Side-chain recognition between a minibinder and CusF

The target is the copper-binding protein CusF from Alphaproteobacteria, possibly a single domain of it: MKGMSGMAGMDKKAPAAKTGQGVGVITAIDAKANKLTIQHGPIPAVGWPAMTVAFKANPPTLLRGLRVGQRIGFDVKTQGMAAEVTAVRPQ

The starting design is a minibinder of 64 residues: GRYIMTFTADGRTFEIIRRDYELRGDPNLTYADLIVRLYRRSLRILRENGLTGPPTFTFTEEPD

Predicted structure:
């Protein structure tokens, strides 16, 4: 049985997740593919410049009520080769 | 899957494509690191082509 060590270190079982916050404008929504495309400003926490990225949404219900052209704040979470928008806020 | 960085400057458009099998040699590579790596390579390509206008960058992941 393996658990987290008593030192605040990451265990070797999974890569560390990175999270960041961005602000941007929605340029596309593909509900069938669960994709949200955002033209966003820099996100320093993950080392990204201003750019346009197509993200998966988690949960997919985050896409409800969003529209192309809408300016949003959002949270992104990356872990290994997974990247998802995990929260959306109107701006 | 495959990962595509598309970038445009001065009316010219370029792509850098990486496929999952090309990335398996680096098990510590993250999505965030891949974006930064491709961004830096795109800047080098723009410089090598003498393109100085403000660029745009788009990163997508597509299934194979």
């Amino acid at each position: 049985m393996k658990g987290m060590s008593g030192m605040a270190g990451m265990d070797k079982k999974a890569p560390a997740a990175k999270t960041g916050q961005g602000v941007g404008v929605i340029t596309a929504i593909d509900a069938k593919a669960n994709k949200l495309t955002i033209q966003h400003g820099p996100i320093p926490a993950v080392g990204w410049p201003a750019m346009t990225v197509a993200f998966k949404a988690n949960p997919p219900t985050l896409l409800r009520g969003l529209r192309v052209g809408q300016r949003i704040g959002f949270d992104v979470k990356t872990q290994g080769m997974a990247a998802e928008v995990t929260a959306v806020r109107p701006q | 899957g495959r990962y595509i960085m598309t970038f445009t400057a001065d009316g010219r458009t370029f792509e850098i494509i990486r496929r999952d099998y090309e990335l398996r040699g680096d098990p510590n590579l993250t999505y965030a690191d891949l974006i930064v790596r491709l961004y830096r390579r795109s800047l080098r390509i723009l410089r090598e082509n003498g393109l100085t206008g403000p660029p745009t960058f788009t990163f997508t992941e597509e299934p194979d």

The site on the target comprises a loop from V46 to A50, the strand that continues from M51 to A54, and a neighbouring stretch from T78 to A83. The binder lays its second helix against target G47, W48, P49, M51, M81 and A83, a largely nonpolar surface. Its third strand pairs with the target strand through backbone hydrogen bonds to T52 and A54.

All structures and binding outcomes described here are computed, not measured. Each variant is made from the running best and compared with it. Mutations are always in the binder, and target residues are identified as such.

The first variant combines M5L, A32F and F57Q. In the starting design, M5 and F57 rest on target M51, F57 pairs with the backbone of target T52, and A32 lies against target W48, hydrogen-bonding to it through its own backbone. Predicted affinity falls, and the starting design is kept. No reliable bound arrangement emerges, so crowding at position 32 and lost nonpolar contact at 57 are only possible causes.

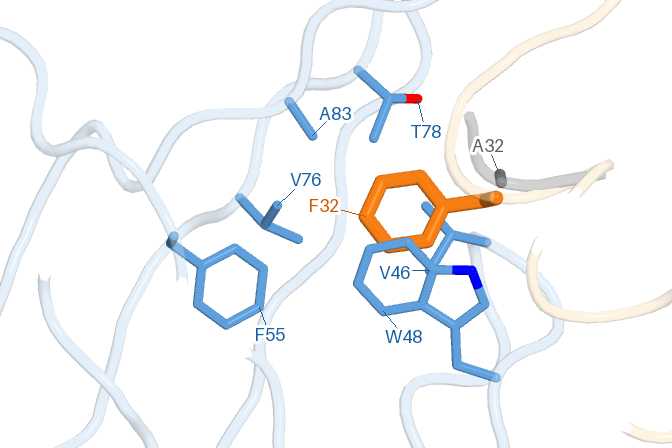
A32F, overlaid on the earlier pose near target V46, W48 and T78, with the old side chain gray, the new one orange and target residues blue. These views use one predicted model apiece and draw its polar contacts as dashes; the discussion ignores those that don't recur across predictions.

The next variant carries Y3E, A32L, F57E and F59I. Y3 touches target M81, A32 meets target W48, and the two phenylalanines lie along target M51 to A54. It is far inferior by the score and cannot be placed on the target with confidence. Carboxylates are plausibly poor substitutes for aromatic rings beside methionines, although no mutation is tested separately.

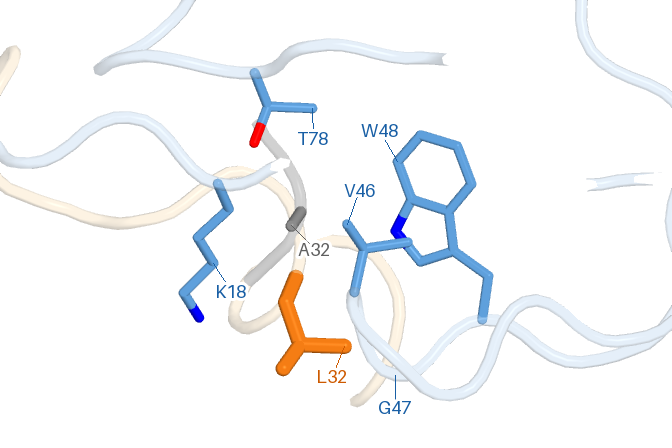
A32L, overlaid on the earlier pose beside target V46, G47, W48 and T78.

E15R, L29I and Y31L are made together. E15 has no stable partner, L29 grazes target G80 and M81, and Y31 contacts target W48, M81 and A83 while bonding to the backbone of target G80. Predicted affinity rises sharply, and this variant becomes the running best. L31 keeps the backbone bond and the contacts with target M81 and A83 but leaves target W48, while F57 loses its packing on target M51. R15 has no steady contact and I29 only brushes target M81. A better fit of the smaller leucine is thus a reasonable inference, though the gain belongs to the set.

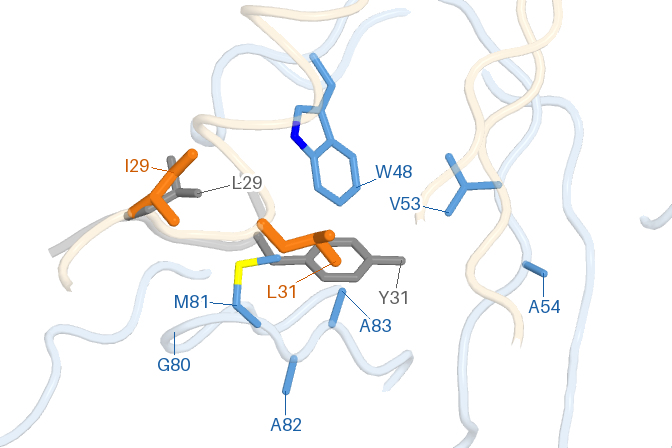
Y31L and L29I, with target W48, G80, M81 and A83.

I35Y alone replaces a helix residue seated on target W48 and M51. Predicted affinity is essentially unchanged, and I35 stays. Tyrosine reaches the same partners. Nearby contacts shift, with L31 gaining target A82 and A32 no longer packing against target W48. The position appears to accept a ring without profiting from it.

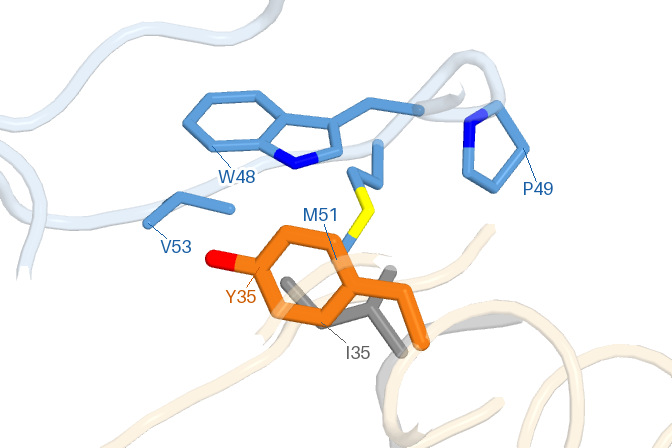
I35Y among target W48, P49, M51 and V53.

Another variant joins L31M, Y39I and F57Y. L31 sits on target M81 and A83, Y39 covers target P49, and F57 pairs with the backbone of target T52. The combination is inferior by the score. All these contacts persist, Y57 reaches target M51, and binder D33 gains a salt bridge to target K18. The contacts do not explain the decline.

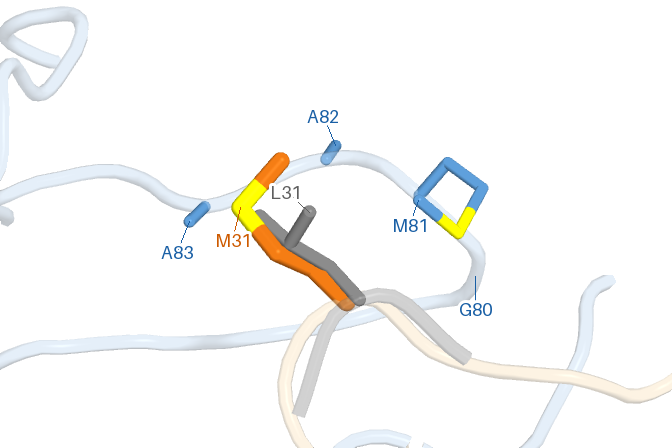
L31M beside target G80, M81, A82 and A83.

I29T, L31R and F57H alter residues that respectively skim target M81, lie on target M81 and A83, and bond to the backbone of target T52. Predicted affinity decreases greatly, and the model finds no dependable pose. Each replacement is more polar, and arginine in particular may be costly to bury against a nonpolar patch.

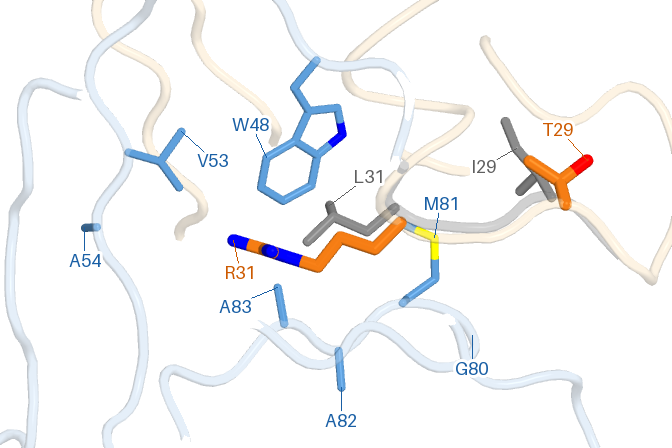
L31R and I29T, superimposed on the earlier pose near target W48, G80, M81 and A83.

I35M, F57Y and T58S come next. I35 contacts target W48 and M51, while F57 and T58 meet target T52 by backbone bonding and packing respectively. Predicted affinity falls. M35 extends to target V53, S58 stays on target T52, and Y57 gains target M51 as binder M5 loses it. The packing around that methionine may be less favorable, but the cause is not isolated.

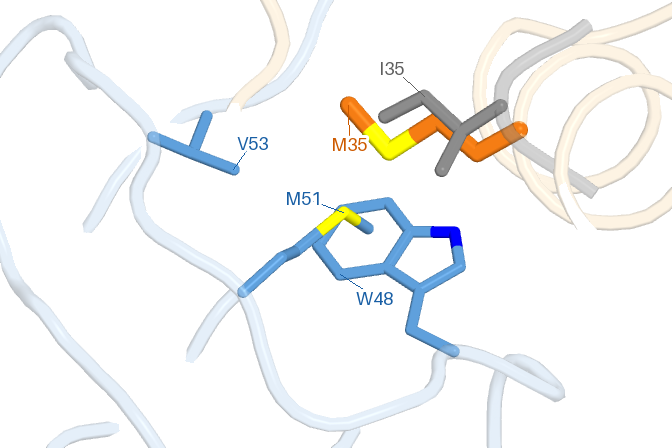
I35M with target W48, M51 and V53.

M5V, V36N, T58Y and F59T span the helix and sheet. M5 touches target M51, V36 touches target G47, and T58 and F59 both engage target T52. This variant is far inferior by the score, with no trustworthy model of the complex. Shrinking or polarizing several nonpolar side chains could weaken the interface, the binder's own fold, or both.

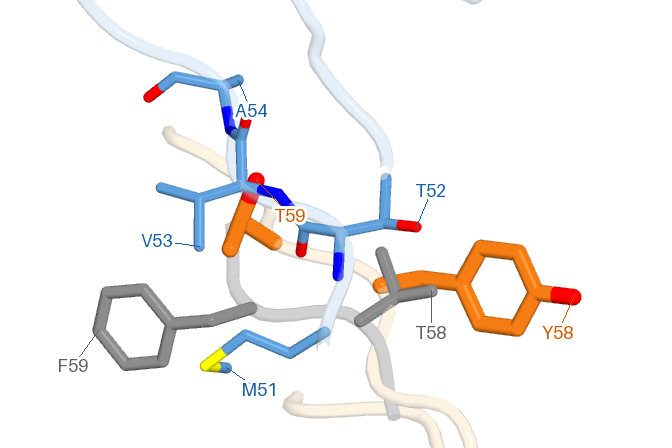
F59T and T58Y, superimposed on the earlier pose along target M51 to A54.

In the variant with L31A, I35T and E61D, the original L31 lies on target M81 and A83, I35 lies on target W48 and M51, and E61 grazes target K35 and M81. Predicted affinity falls steeply. A31 no longer reaches target A83, while T35 keeps its partners. D61 gains a salt bridge to target K35, and F59 gains contact with target V53 and A54. These additions apparently cannot make up for reduced nonpolar bulk on the helix.

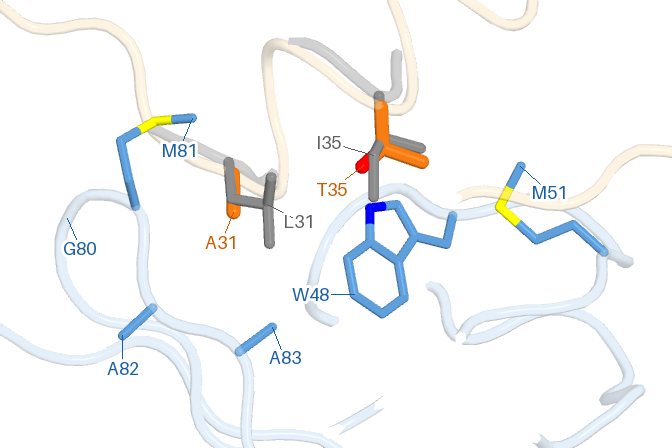
L31A and I35T, facing target W48, M51, M81 and A83.

M5I changes a first-strand residue that rests on target M51. The score is about level, and M5 is retained. Isoleucine scarcely reaches that methionine, but F57 now packs against it, which may compensate.

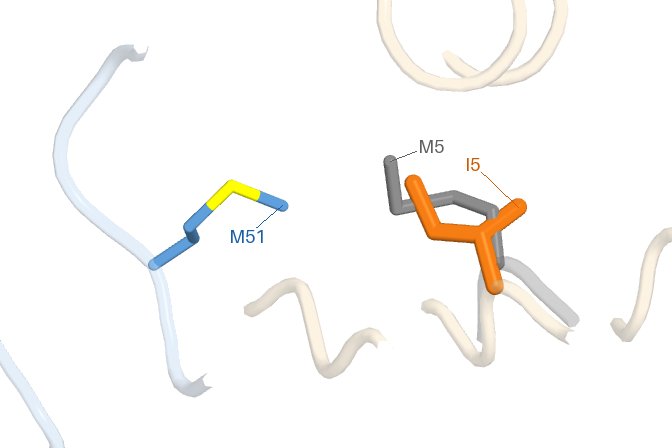
M5I beside target M51.

Y39W exchanges the aromatic residue that covers target P49. Predicted affinity increases, and the mutation is carried into the running best. W39 lies on the same proline, and elsewhere L31 gains target A82, F57 gains target M51 and F59 gains target V53. Proline rings associate well with aromatic faces, so the broader indole probably offers better cover and may help seat the rest of the binder.

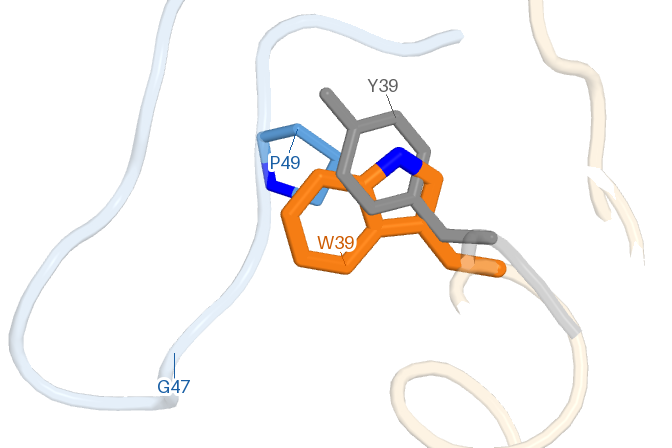
Y39W with target G47 and P49.

L23M, L31I and L34F all lie around target M81. L23 and L34 touch it lightly, while L31 contacts target M81, A82 and A83. Predicted affinity holds about steady, and the running best is unchanged. I31 adds target T78 and F34 settles on target M81, but M23 has no stable contact and T30 loses target G80. The gains and losses may cancel.

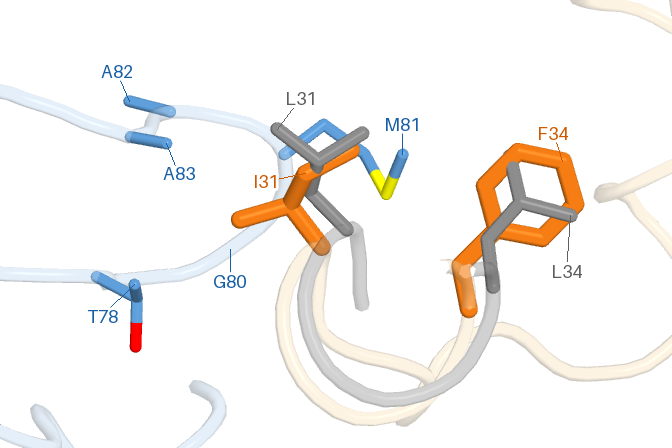
L31I and L34F near target T78, G80, M81, A82 and A83.

T58R replaces a strand residue lying against target T52. The variant is about equal by the score and is not adopted. Arginine keeps that contact, suggesting that the position has room for a long, charged side chain.

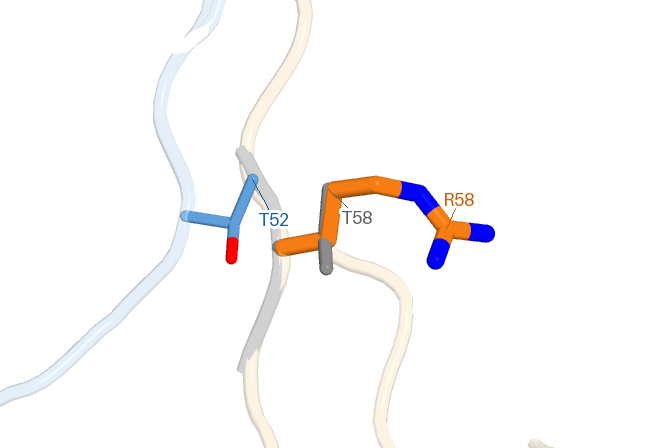
T58R opposite target T52.

L23M, I29E and A32F are combined. L23 and I29 brush target M81, and A32 fits against target W48 and T78. Predicted affinity decreases sharply. F32 keeps the backbone bond to target W48 and spreads over further target residues, including K18, V46 and V76, while T30 leaves target G80. M23 and E29 remain marginal contacts. The ring may force the helix out of its preferred seat, though the new charge at 29 could also contribute.

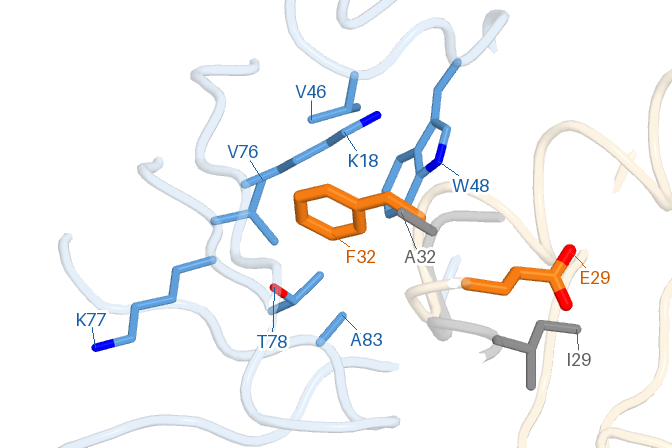
A32F and I29E, with target K18, V46, W48, V76 and T78.

L34F, T58V and F59L follow. L34 skims target M81, T58 touches target T52, and F59 rests on target V53 while pairing with the backbone of target T52 and A54. The result is inferior by the score. F34 packs against target M81 and V58 keeps its partner, but L59 loses both target V53 and the bond to target A54. Since L34F also appears in a neutral variant, the strand mutations are the likelier cause.

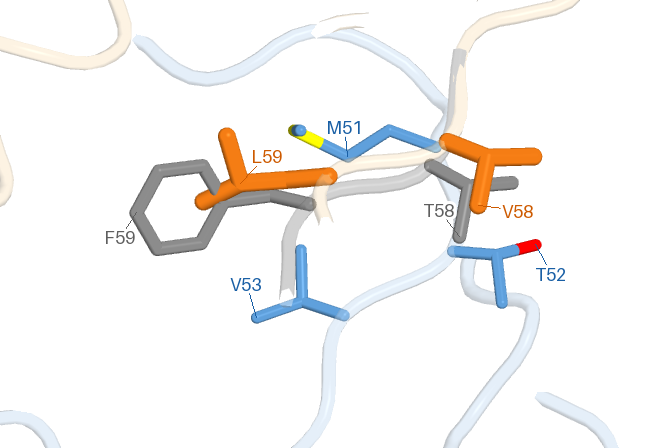
F59L and T58V along target M51, T52 and V53.

L34E alone changes a helix residue in slight contact with target M81. Predicted affinity decreases. Glutamate touches that methionine just as lightly, but T30 loses target G80 and L31 loses target A82, even as L23 gains target M81. A nonpolar residue at 34 may support the start of the helix in a way that a charged one cannot.

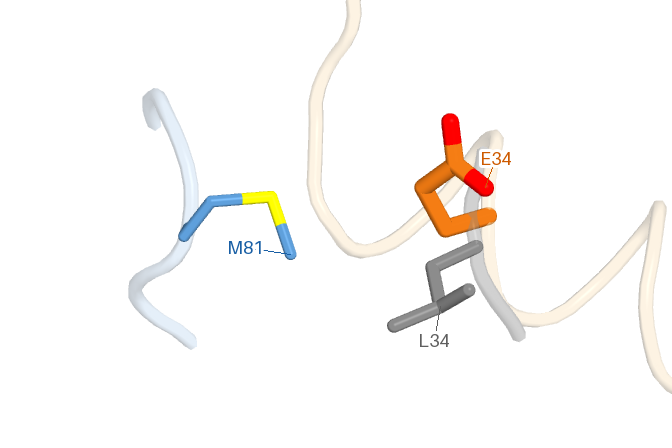
L34E beside target M81.

V36L, F57D, F59I and E61Y are introduced together. V36 meets target G47, the phenylalanines cover target M51 and V53, and the backbone of E61 bonds to target K35. Predicted affinity falls greatly, and the binding geometry is left uncertain. Aspartate at 57 seems ill suited to a methionine neighbour, in keeping with the earlier polar replacements there, but it cannot be singled out.

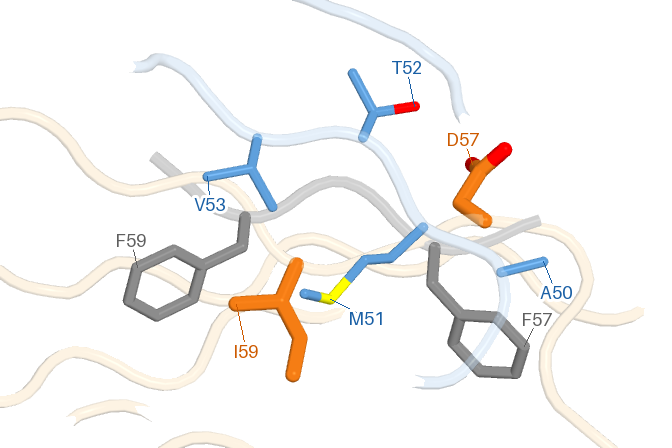
F59I and F57D near target A50, M51, T52 and V53.

A32H replaces the alanine that lies against target W48 and T78 and bonds through its backbone to that tryptophan. The variant is far inferior by the score. Histidine forms a hydrogen bond to the backbone of target V46 but gives up the alanine's contacts. Farther away, L31 loses target A82 and F59 loses its bond to target A54. This single mutation suggests that the space is too tight for a larger residue, as the phenylalanine and leucine variants also imply.

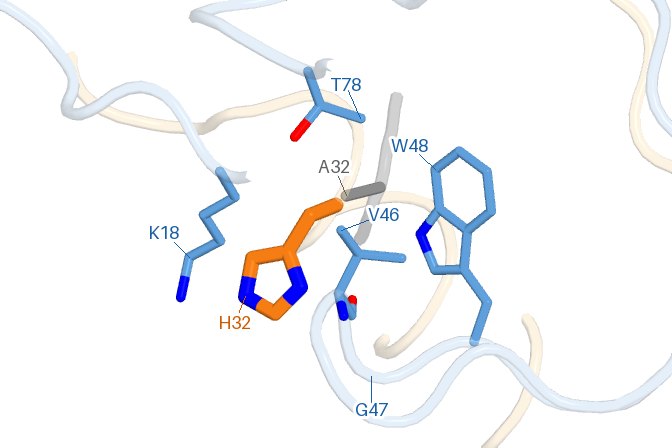
A32H among target K18, V46, G47, W48 and T78.

R19G, D33E, T58R and D64Q make up the next variant. The loop residues R19 and D64 have no stable target contact, D33 forms a salt bridge with target K18, and T58 touches target T52. Predicted affinity rises, and all four mutations enter the running best. R58 stays on target T52, E33 loses the salt bridge, and G19 and Q64 have no steady partners. T58R is neutral on its own, and the contacts do not account for the gain.

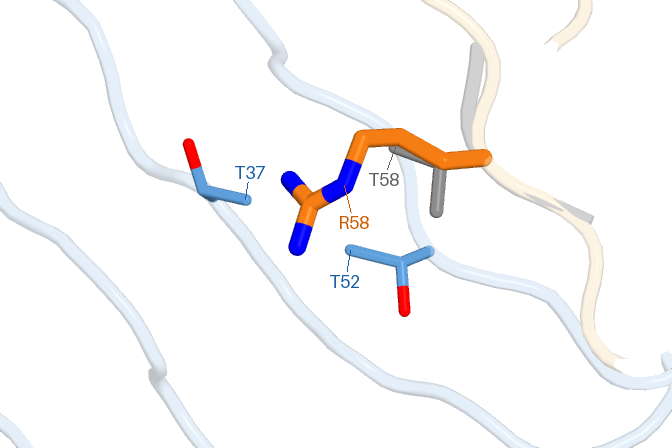
T58R with target T37 and T52.

This last variant is the best overall, far superior to the start by the score and with a confidently predicted interface. It carries E15R, R19G, L29I, Y31L, D33E, Y39W, T58R and D64Q.

Its sequence is: GRYIMTFTADGRTFRIIRGDYELRGDPNITLAELIVRLWRRSLRILRENGLTGPPTFRFTEEPQ

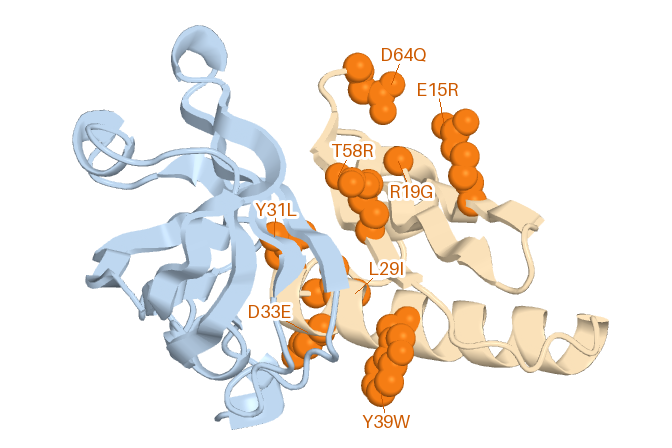
The whole final complex, with the target pale blue, the binder pale orange and side chains that differ from the start shown as orange spheres.

For this target, the predictions favor a closely fitted nonpolar helix face beside a paired strand. On the helix, they favor a medium aliphatic residue at 31 against target M81 and A83, with its backbone bonded to target G80. Leucine serves, and isoleucine appears tolerated. They favor alanine at 32 beside target W48 and T78, a substantial side chain such as isoleucine or tyrosine at 35 over target W48 and M51, and tryptophan at 39 on target P49. Binder Y3, M5, T30 and V36 complete the contact surface.

On the strand, the predictions favor backbone pairing with target T52 and phenylalanines at 57 and 59, over target M51 and V53. Every variant that replaces either ring is inferior by the score, although each also carries other mutations. Position 58 accepts threonine or arginine. The predictions argue against bulk at 32 and glutamate at 34 and, less directly, against small or polar replacements at 31, 35, 57 and 59. Extra contacts and peripheral salt bridges do not reliably raise predicted affinity, so the fit of these central side chains deserves priority.